Q: The target is the sporulation and cell division protein SsgA from Nocardioidaceae: MARVVVDTAGWIRGETDAETVEVQMRYDPADPLAVTLAVRGPQGEDTWVFGRDLLADGLRSMVPVGEGAVQVQATSVLTEVSRADSSGAVTVLRLPWWNTREFIRLSQSEVPRGRELCDVDSWVTALTATQEP

The starting minibinder is: MSESVKEIIKKLKETGDPEIMKRFMLEAGKSPKFMKLVQKVVEEYPLTPDNFFKEGFDILEEHPELLKDVMEFLEENKEELEKLFN

Here is the predicted structure of the unmutated complex.
Amino acid sequence: MARVVVDTAGWIRGETDAETVEVQMRYDPADPLAVTLAVRGPQGEDTWVFGRDLLADGLRSMVPVGEGAVQVQATSVLTEVSRADSSGAVTVLRLPWWNTREFIRLSQSEVPRGRELCDVDSWVTALTATQEP
Amino acid sequence: MSESVKEIIKKLKETGDPEIMKRFMLEAGKSPKFMKLVQKVVEEYPLTPDNFFKEGFDILEEHPELLKDVMEFLEENKEELEKLFN
């Protein structure tokens, strides 16, 4: 199983400014439930870590998916990922939809959704839940 | 605008092939310039993956300054984009 890396451009909006940024989407099978978005702007790199299923479900949703600090939605060809900090300030990252979908597809070809924690017991459980009912 | 860029636009508007559209957007999504253009458009028009190539070009016809920027992007990337249509 291999790490997945997809490089894109993005758009980020904070309180005062909006700007284009470089975004690297990363998935590591060793941390199979999470994705990382490395956002590189003029002030350096910031990383956003959240659930792969949240990103995947948000790509298919016209309304926000998620709870708490991170929400994802795809109202257009730009997928929106929003993140609130501890003060409640919200930063919005917009990503090209096709590139984000391709990243998810590649990550799921390495570790399928629902099989992220597969060991002998989990593998048997997954077979009975997925293939037999 | 160059004739090869005009032909690329025509083929993108006429194609129903999702694979060609996907390959175009995967290349375009690496471009900060293209992302800035798309950001400007989606603030006013709800462009979705299903309607992007058809309605997007109609919108550009009404906005010459955005069309100029799109044409520049296509010229700068035409070698890669022409490979889509081999």

Where do they meet?

A: The binder's second, third and fourth helices and a loop cover the target's strand residues around Ala9, Trp11, Leu78 and Arg94, its loop at Ser76 and Val77, and its helix carrying Trp97, Trp98, Asn99, Arg101 and Glu102. All structures and binding outcomes here are predictions from modeling, not measurements. Each trial mutates the template, the best binder so far.

Q: What happens with Met25 to Ile, Leu26 to Met and Pro32 to Asn?

A: Computed binding goes down. In the second helix, Ile25 still meets target Trp98, and Met26 keeps leucine's contacts with target Trp98, Asn99 and Glu102. In the third, position 32 trades target Ala9 for Thr20. Such similar contacts leave the loss unexplained.

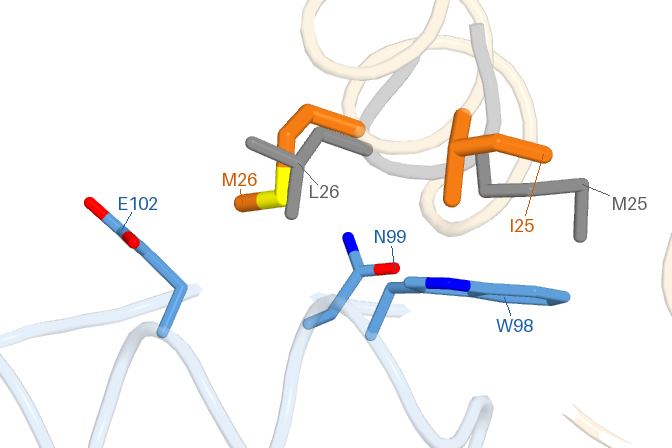
Leu26 to Met and Met25 to Ile near target Trp98, Asn99 and Glu102, with old side chains gray, new ones orange and target residues blue. Here and below, any dashes link polar atoms that lie close in one sampled model; only those that persist from model to model count as bonds in the text.

Q: And Gln39 to His, Leu47 to Lys and Phe52 to Tyr?

A: They are expected to hurt. His39, in the third helix, keeps the hydrogen bond to target Arg94 but loses Leu78. Loop residue 47 gives up its backbone bond with target Val77, and Tyr52, in the fourth helix, leaves target Trp98. Thinner nonpolar packing may be responsible.

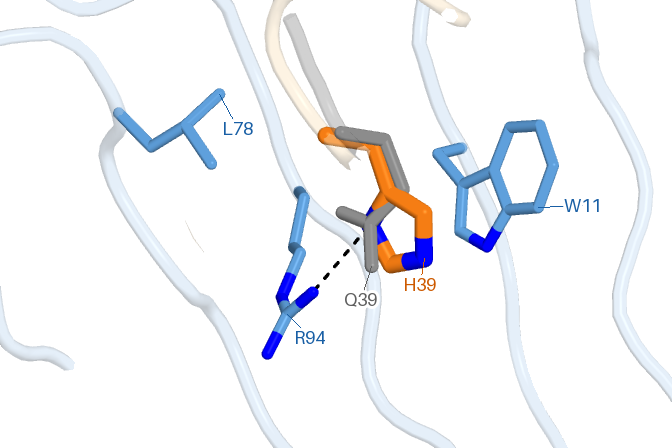
Gln39 to His beside target Trp11, Leu78 and Arg94.

Q: How about Leu47 to Phe and Pro49 to Leu, both in the loop?

A: The calculation strongly disfavors them. The backbone bond at 47 moves from target Val77 to Ser76, and position 49 exchanges target Val77 and Trp97 for Trp98. Binder Met35 and Gln39 also lose target Leu78, suggesting that loop changes disturb the neighboring helix.

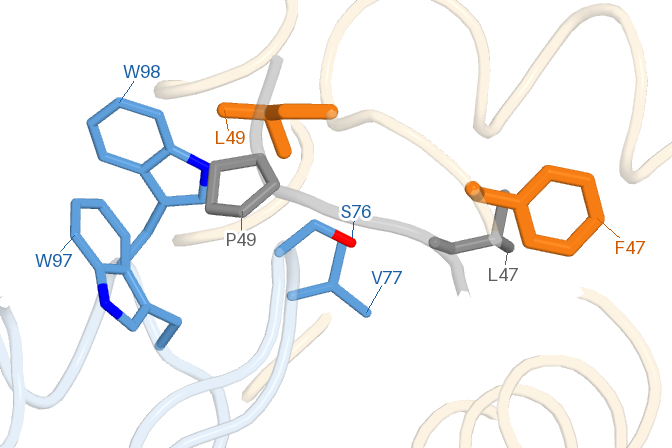
Pro49 to Leu and Leu47 to Phe by target Ser76, Val77, Trp97 and Trp98.

Q: What do Lys22 to Asn and Gln39 to Phe do?

A: They are predicted to stabilize the complex, and both enter the template. Lys22, in the second helix, sits near the like charge of target Arg105; neutral Asn22 instead hydrogen-bonds to target Arg101 and touches Trp98. Phe39 gives up the hydrogen bond to target Arg94 but lies against Gly10, Trp11, Leu78 and Arg94. Relieved repulsion and broader packing could both contribute.

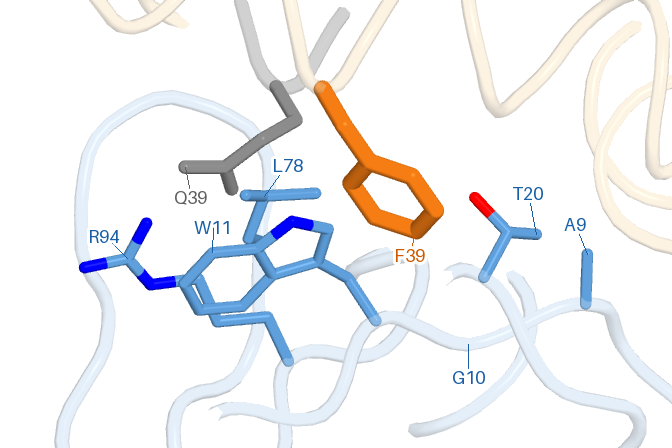
Gln39 to Phe among target Ala9, Gly10, Trp11, Thr20, Leu78 and Arg94.

Q: What follows from Met35 to Leu and Pro49 to Ala?

A: Computed binding falls sharply. Leu35, in the third helix, keeps target Ala9 and Pro96 and adds Gly10, while Ala49 keeps target Trp97 and Trp98 but loses Val77. These modest shifts hardly explain the drop, though losing proline may loosen the loop.

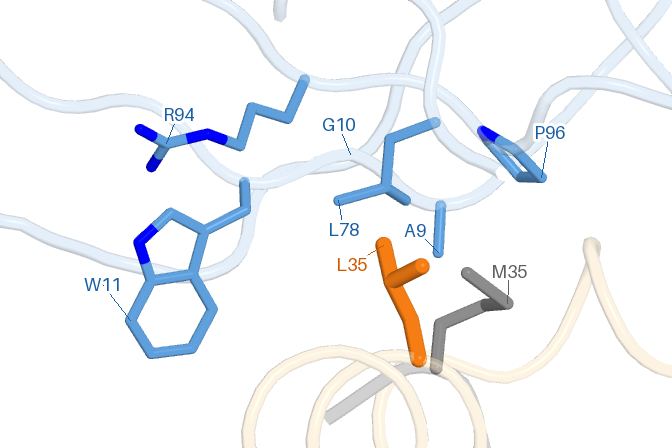
Met35 to Leu near target Ala9, Gly10, Trp11 and Pro96.

Q: And Lys30 to Gln with Phe39 to Met?

A: The predicted effect is about neutral, so the template stays. Either residue at 30, in the second helix, only grazes the target near Asp7. Met39 loses target Gly10 but retains Trp11, Leu78 and Arg94, so a flexible nonpolar chain seems a workable substitute for the ring.

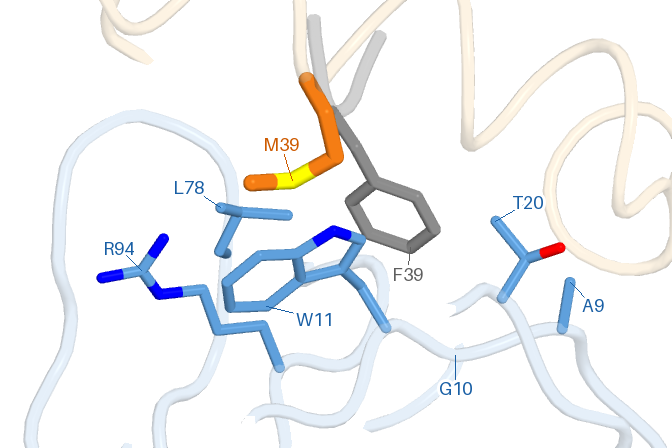
Phe39 to Met by target Gly10, Trp11, Leu78 and Arg94.

Q: What about Leu26 to Lys, Lys36 to Ile and Thr48 to Trp?

A: They are expected to hurt badly, and no reliable bound arrangement emerges. In the template, Leu26 meets target Asn99 and Glu102, third-helix Lys36 meets target Thr20, and loop residue Thr48 skims target Ser76 and Val77. Added charge at 26 or bulk at 48 might interfere, but the cause is uncertain.

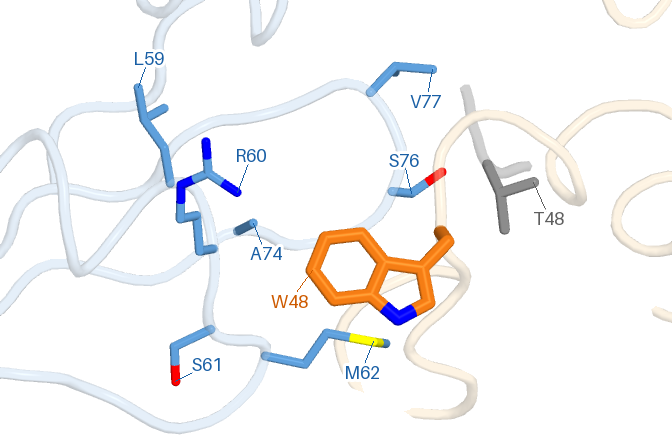
Thr48 to Trp with target Met62, Ala74, Ser76 and Val77.

Q: How do Phe39 to Tyr and Leu47 to Val fare?

A: The predicted effect is negative. Tyr39 keeps the ring's packing and adds hydrogen bonds to the target backbone at Ala9 and Arg94. Val47 keeps the backbone bond to target Ser76 and touches Val77. The added contacts do not explain a loss, although burying a hydroxyl costs it its bonds to water.

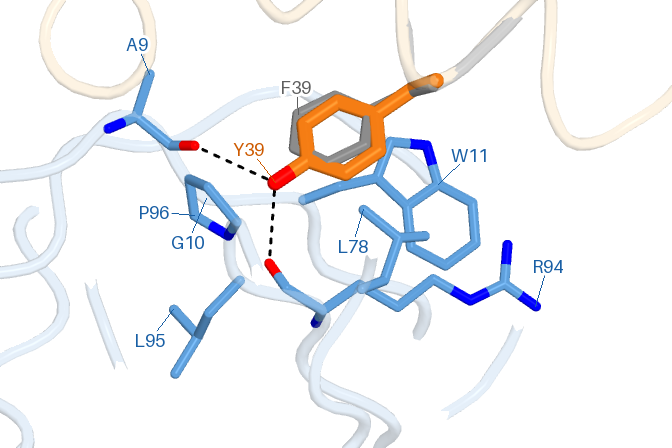
Phe39 to Tyr beside target Ala9, Gly10, Trp11, Leu78 and Arg94.

Q: And Met35 to Gln with Phe39 to Met?

A: These are predicted to destabilize the complex severely, leaving no trustworthy model of it. Since Met39 is tolerated alongside Gln30, suspicion falls on Gln35, which puts a polar amide where methionine meets the target's nonpolar Ala9 and Pro96.

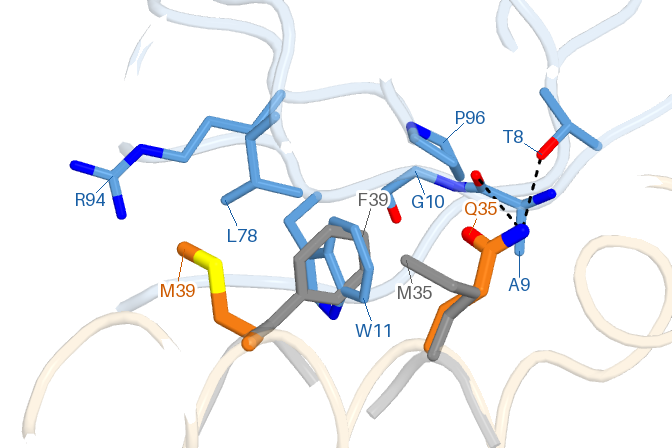
Phe39 to Met and Met35 to Gln near target Ala9, Trp11, Leu78 and Pro96.

Q: What comes of Met21 to Lys, Pro32 to Leu and Phe39 to Met?

A: Computed binding goes up, and all three join the template. Pro32 only brushes target Ala9 and Thr20, whereas Leu32 rests on both and reaches Val21 and Glu22. Lys21, in the second helix, drops a faint contact with target Trp98, and Met39 retains only target Trp11. Leucine's reach across the strands is a plausible source of the gain, though it is not isolated.

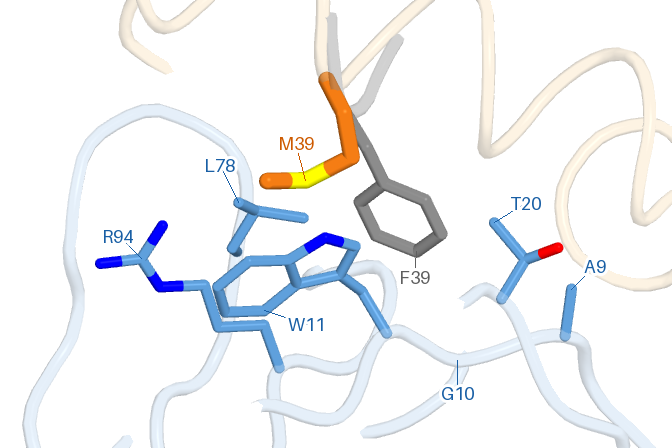
Phe39 to Met among target Gly10, Trp11, Leu78 and Arg94.

Q: What about Val42 to His and Pro49 to Val?

A: The pair is heavily disfavored by the calculation. Position 42, in the third helix, shifts from target Ser76 to Thr75 and Leu78. Val49 keeps target Trp97 and Trp98 and adds Val77. The contacts offer little explanation, but proline's backbone constraint is again missing.

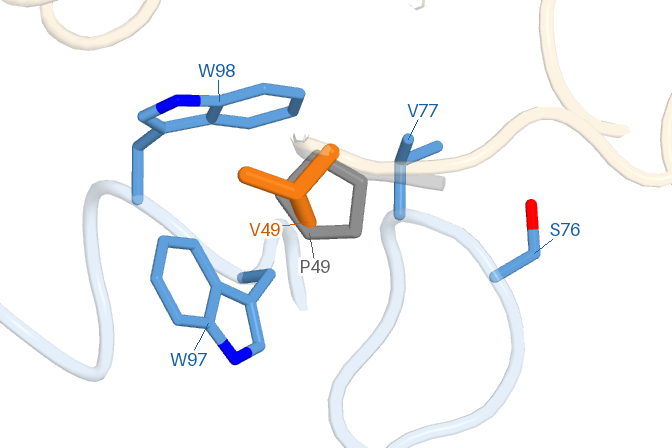
Pro49 to Val by target Ser76, Val77, Trp97 and Trp98.

Q: And Leu26 to Pro, Leu32 to Phe and Phe52 to His?

A: The predicted effect is strongly negative, with no dependable placement of the binder. Proline could distort the helix facing target Trp98 and Asn99, Phe32 could crowd the target's strands, and His52 is more polar than the ring that meets target Val77 and Trp98. Any of these might matter.

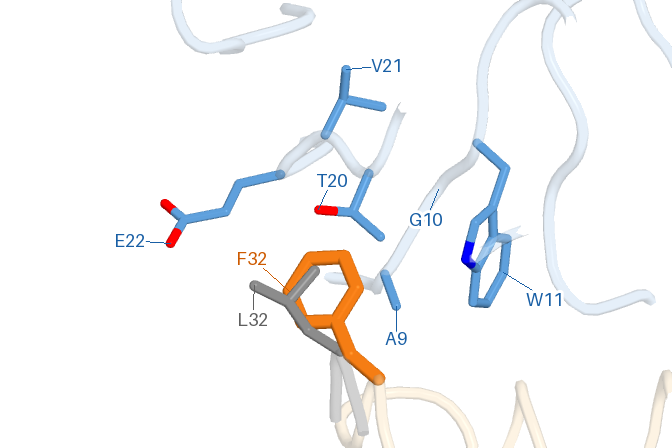
Leu32 to Phe near target Ala9, Thr20, Val21 and Glu22.

Q: How do Met25 to Tyr, Lys30 to Arg and Lys36 to Glu turn out?

A: Computed binding drops steeply. Yet Tyr25 still meets target Trp98, Arg30 still skims the target around Asp7, and Glu36 still touches target Thr20. The contacts do not reveal whether the bulkier ring, the charge reversal or something else is responsible.

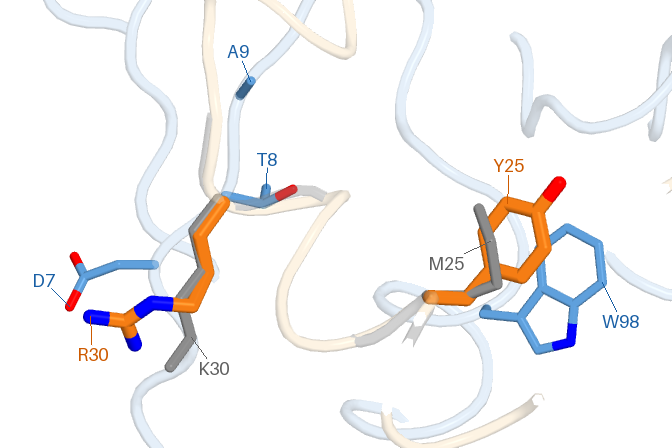
Met25 to Tyr and Lys30 to Arg with target Asp7, Thr8, Ala9 and Trp98.

Q: What do Asn22 to Arg and Leu32 to Lys change?

A: Computed binding stays roughly level, and the template is kept. Arg22 replaces the hydrogen bond to target Arg101 with a salt bridge to Glu102. Lys32 loses target Ala9 but keeps Thr20, Val21 and Glu22, perhaps because its long chain packs much as leucine does.

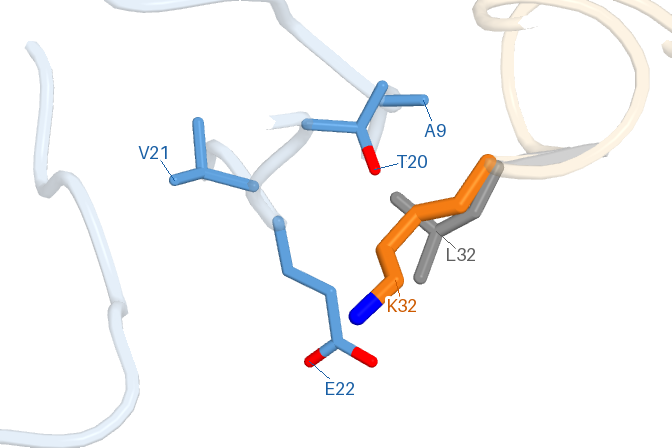
Leu32 to Lys beside target Ala9, Thr20, Val21 and Glu22.

Q: And Leu32 to Ser, Lys36 to Tyr and Thr48 to Ser?

A: The calculation disfavors them. Short Ser32 hardly reaches the target strands that leucine covers, which may account for the loss. Tyr36 moves from target Thr20 to Trp11, and Ser48 remains peripheral, near target Val77.

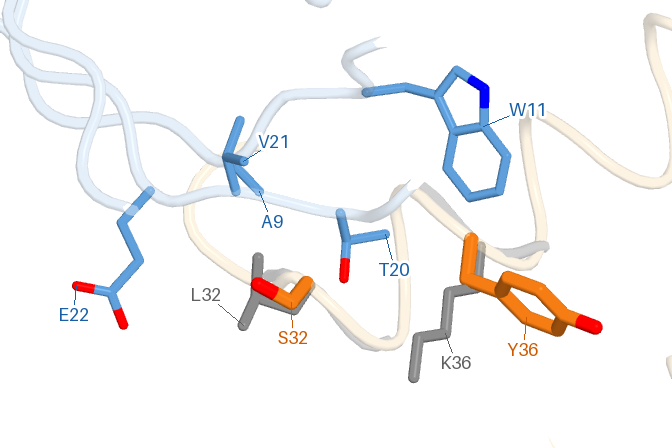
Leu32 to Ser and Lys36 to Tyr near target Ala9, Trp11, Thr20, Val21 and Glu22.

Q: What about Leu37 to Pro and Met39 to Phe?

A: They are expected to help, and both pass into the template. Where Met39 meets only target Trp11, Phe39 also covers Ala9, Gly10, Thr20, Leu78 and Arg94. Neither residue at 37 makes lasting target contact, but proline might bend the third helix and reseat the ring, so the credit cannot be divided.

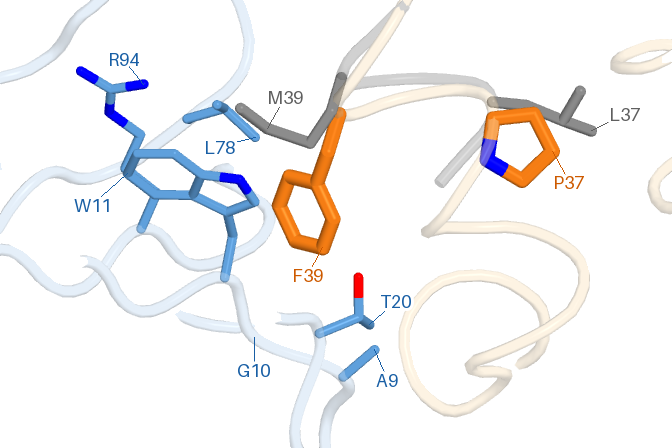
Met39 to Phe and Leu37 to Pro with target Ala9, Gly10, Trp11, Thr20, Leu78 and Arg94.

Q: How do Lys36 to Phe and Leu47 to His fare?

A: They are predicted to destabilize the complex. Phe36 gains packing on target Trp11 and Thr20, but His47 loses the backbone bond to target Ser76, and binder Pro49 comes away from target Trp97 and Trp98. A displaced loop may outweigh the new ring's contacts.

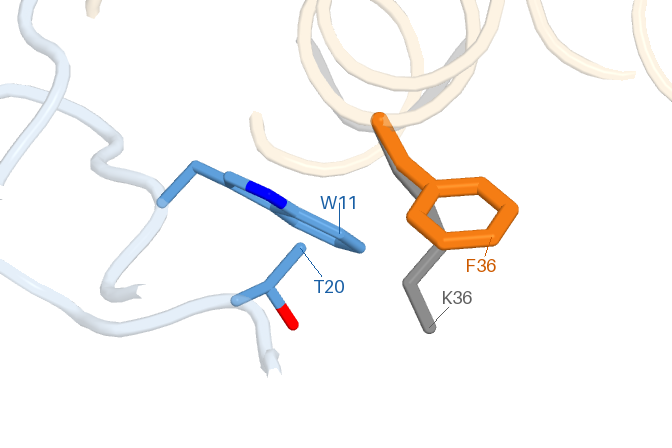
Lys36 to Phe beside target Trp11 and Thr20.

Q: And Leu26 to Ile, Met35 to Val and Phe52 to Ile?

A: Computed binding goes down. Ile26 adds contact with target Trp98 and a backbone bond to Asn99, but Val35 loses target Pro96 and Ile52 loses target Trp98. The smaller side chains probably leave gaps.

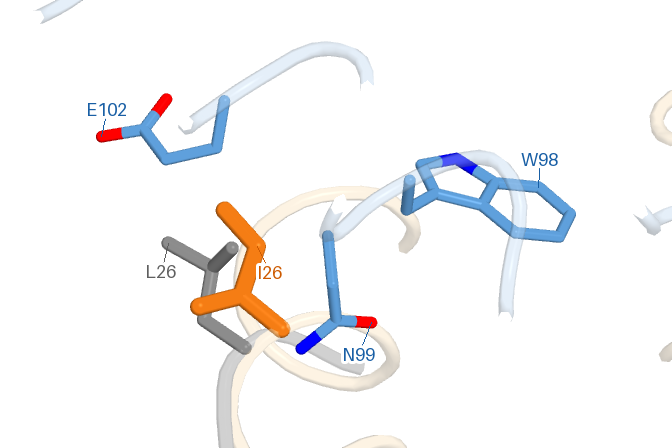
Leu26 to Ile near target Trp98, Asn99 and Glu102.

Q: Which design is best overall?

A: The template carrying Met21 to Lys, Lys22 to Asn, Pro32 to Leu, Leu37 to Pro and Gln39 to Phe. Its predicted binding is far better than the start's, and its interface is modeled with confidence: MSESVKEIIKKLKETGDPEIKNRFMLEAGKSLKFMKPVFKVVEEYPLTPDNFFKEGFDILEEHPELLKDVMEFLEENKEELEKLFN

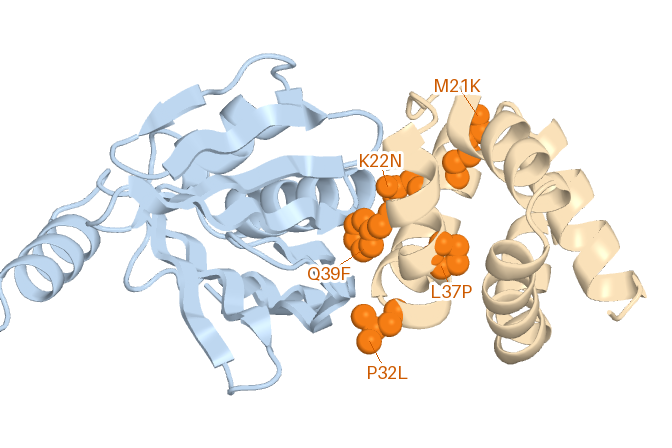
The whole final complex, with the target pale blue, the binder pale orange and side chains that differ from the start as orange spheres.

Q: What does this target want from a binder?

A: The predictions favor nonpolar coverage of the target's strands: Phe39 by Trp11, Leu78 and Arg94, with methionine sometimes adequate; Met35 against Ala9 and Pro96; and a long side chain at 32, leucine or possibly lysine, across Thr20 to Glu22. Around target Val77, Trp97 and Trp98, they favor keeping binder Met25, Pro49, Phe52 and Phe53. Hydrogen bonds from the binder's backbone at Met25, Gly29 and Leu47 reach target Asn99, Ala9 and Ser76. Binder position 22 appears to suit a polar partner for target Arg101 or Glu102.

The predictions argue against shortening Met35 or making it polar, putting serine at 32, and replacing Leu26, Leu47, Pro49 or Phe52. Each of those changes comes with other mutations, so individual blame remains an inference, and extra contacts alone do not guarantee better computed binding.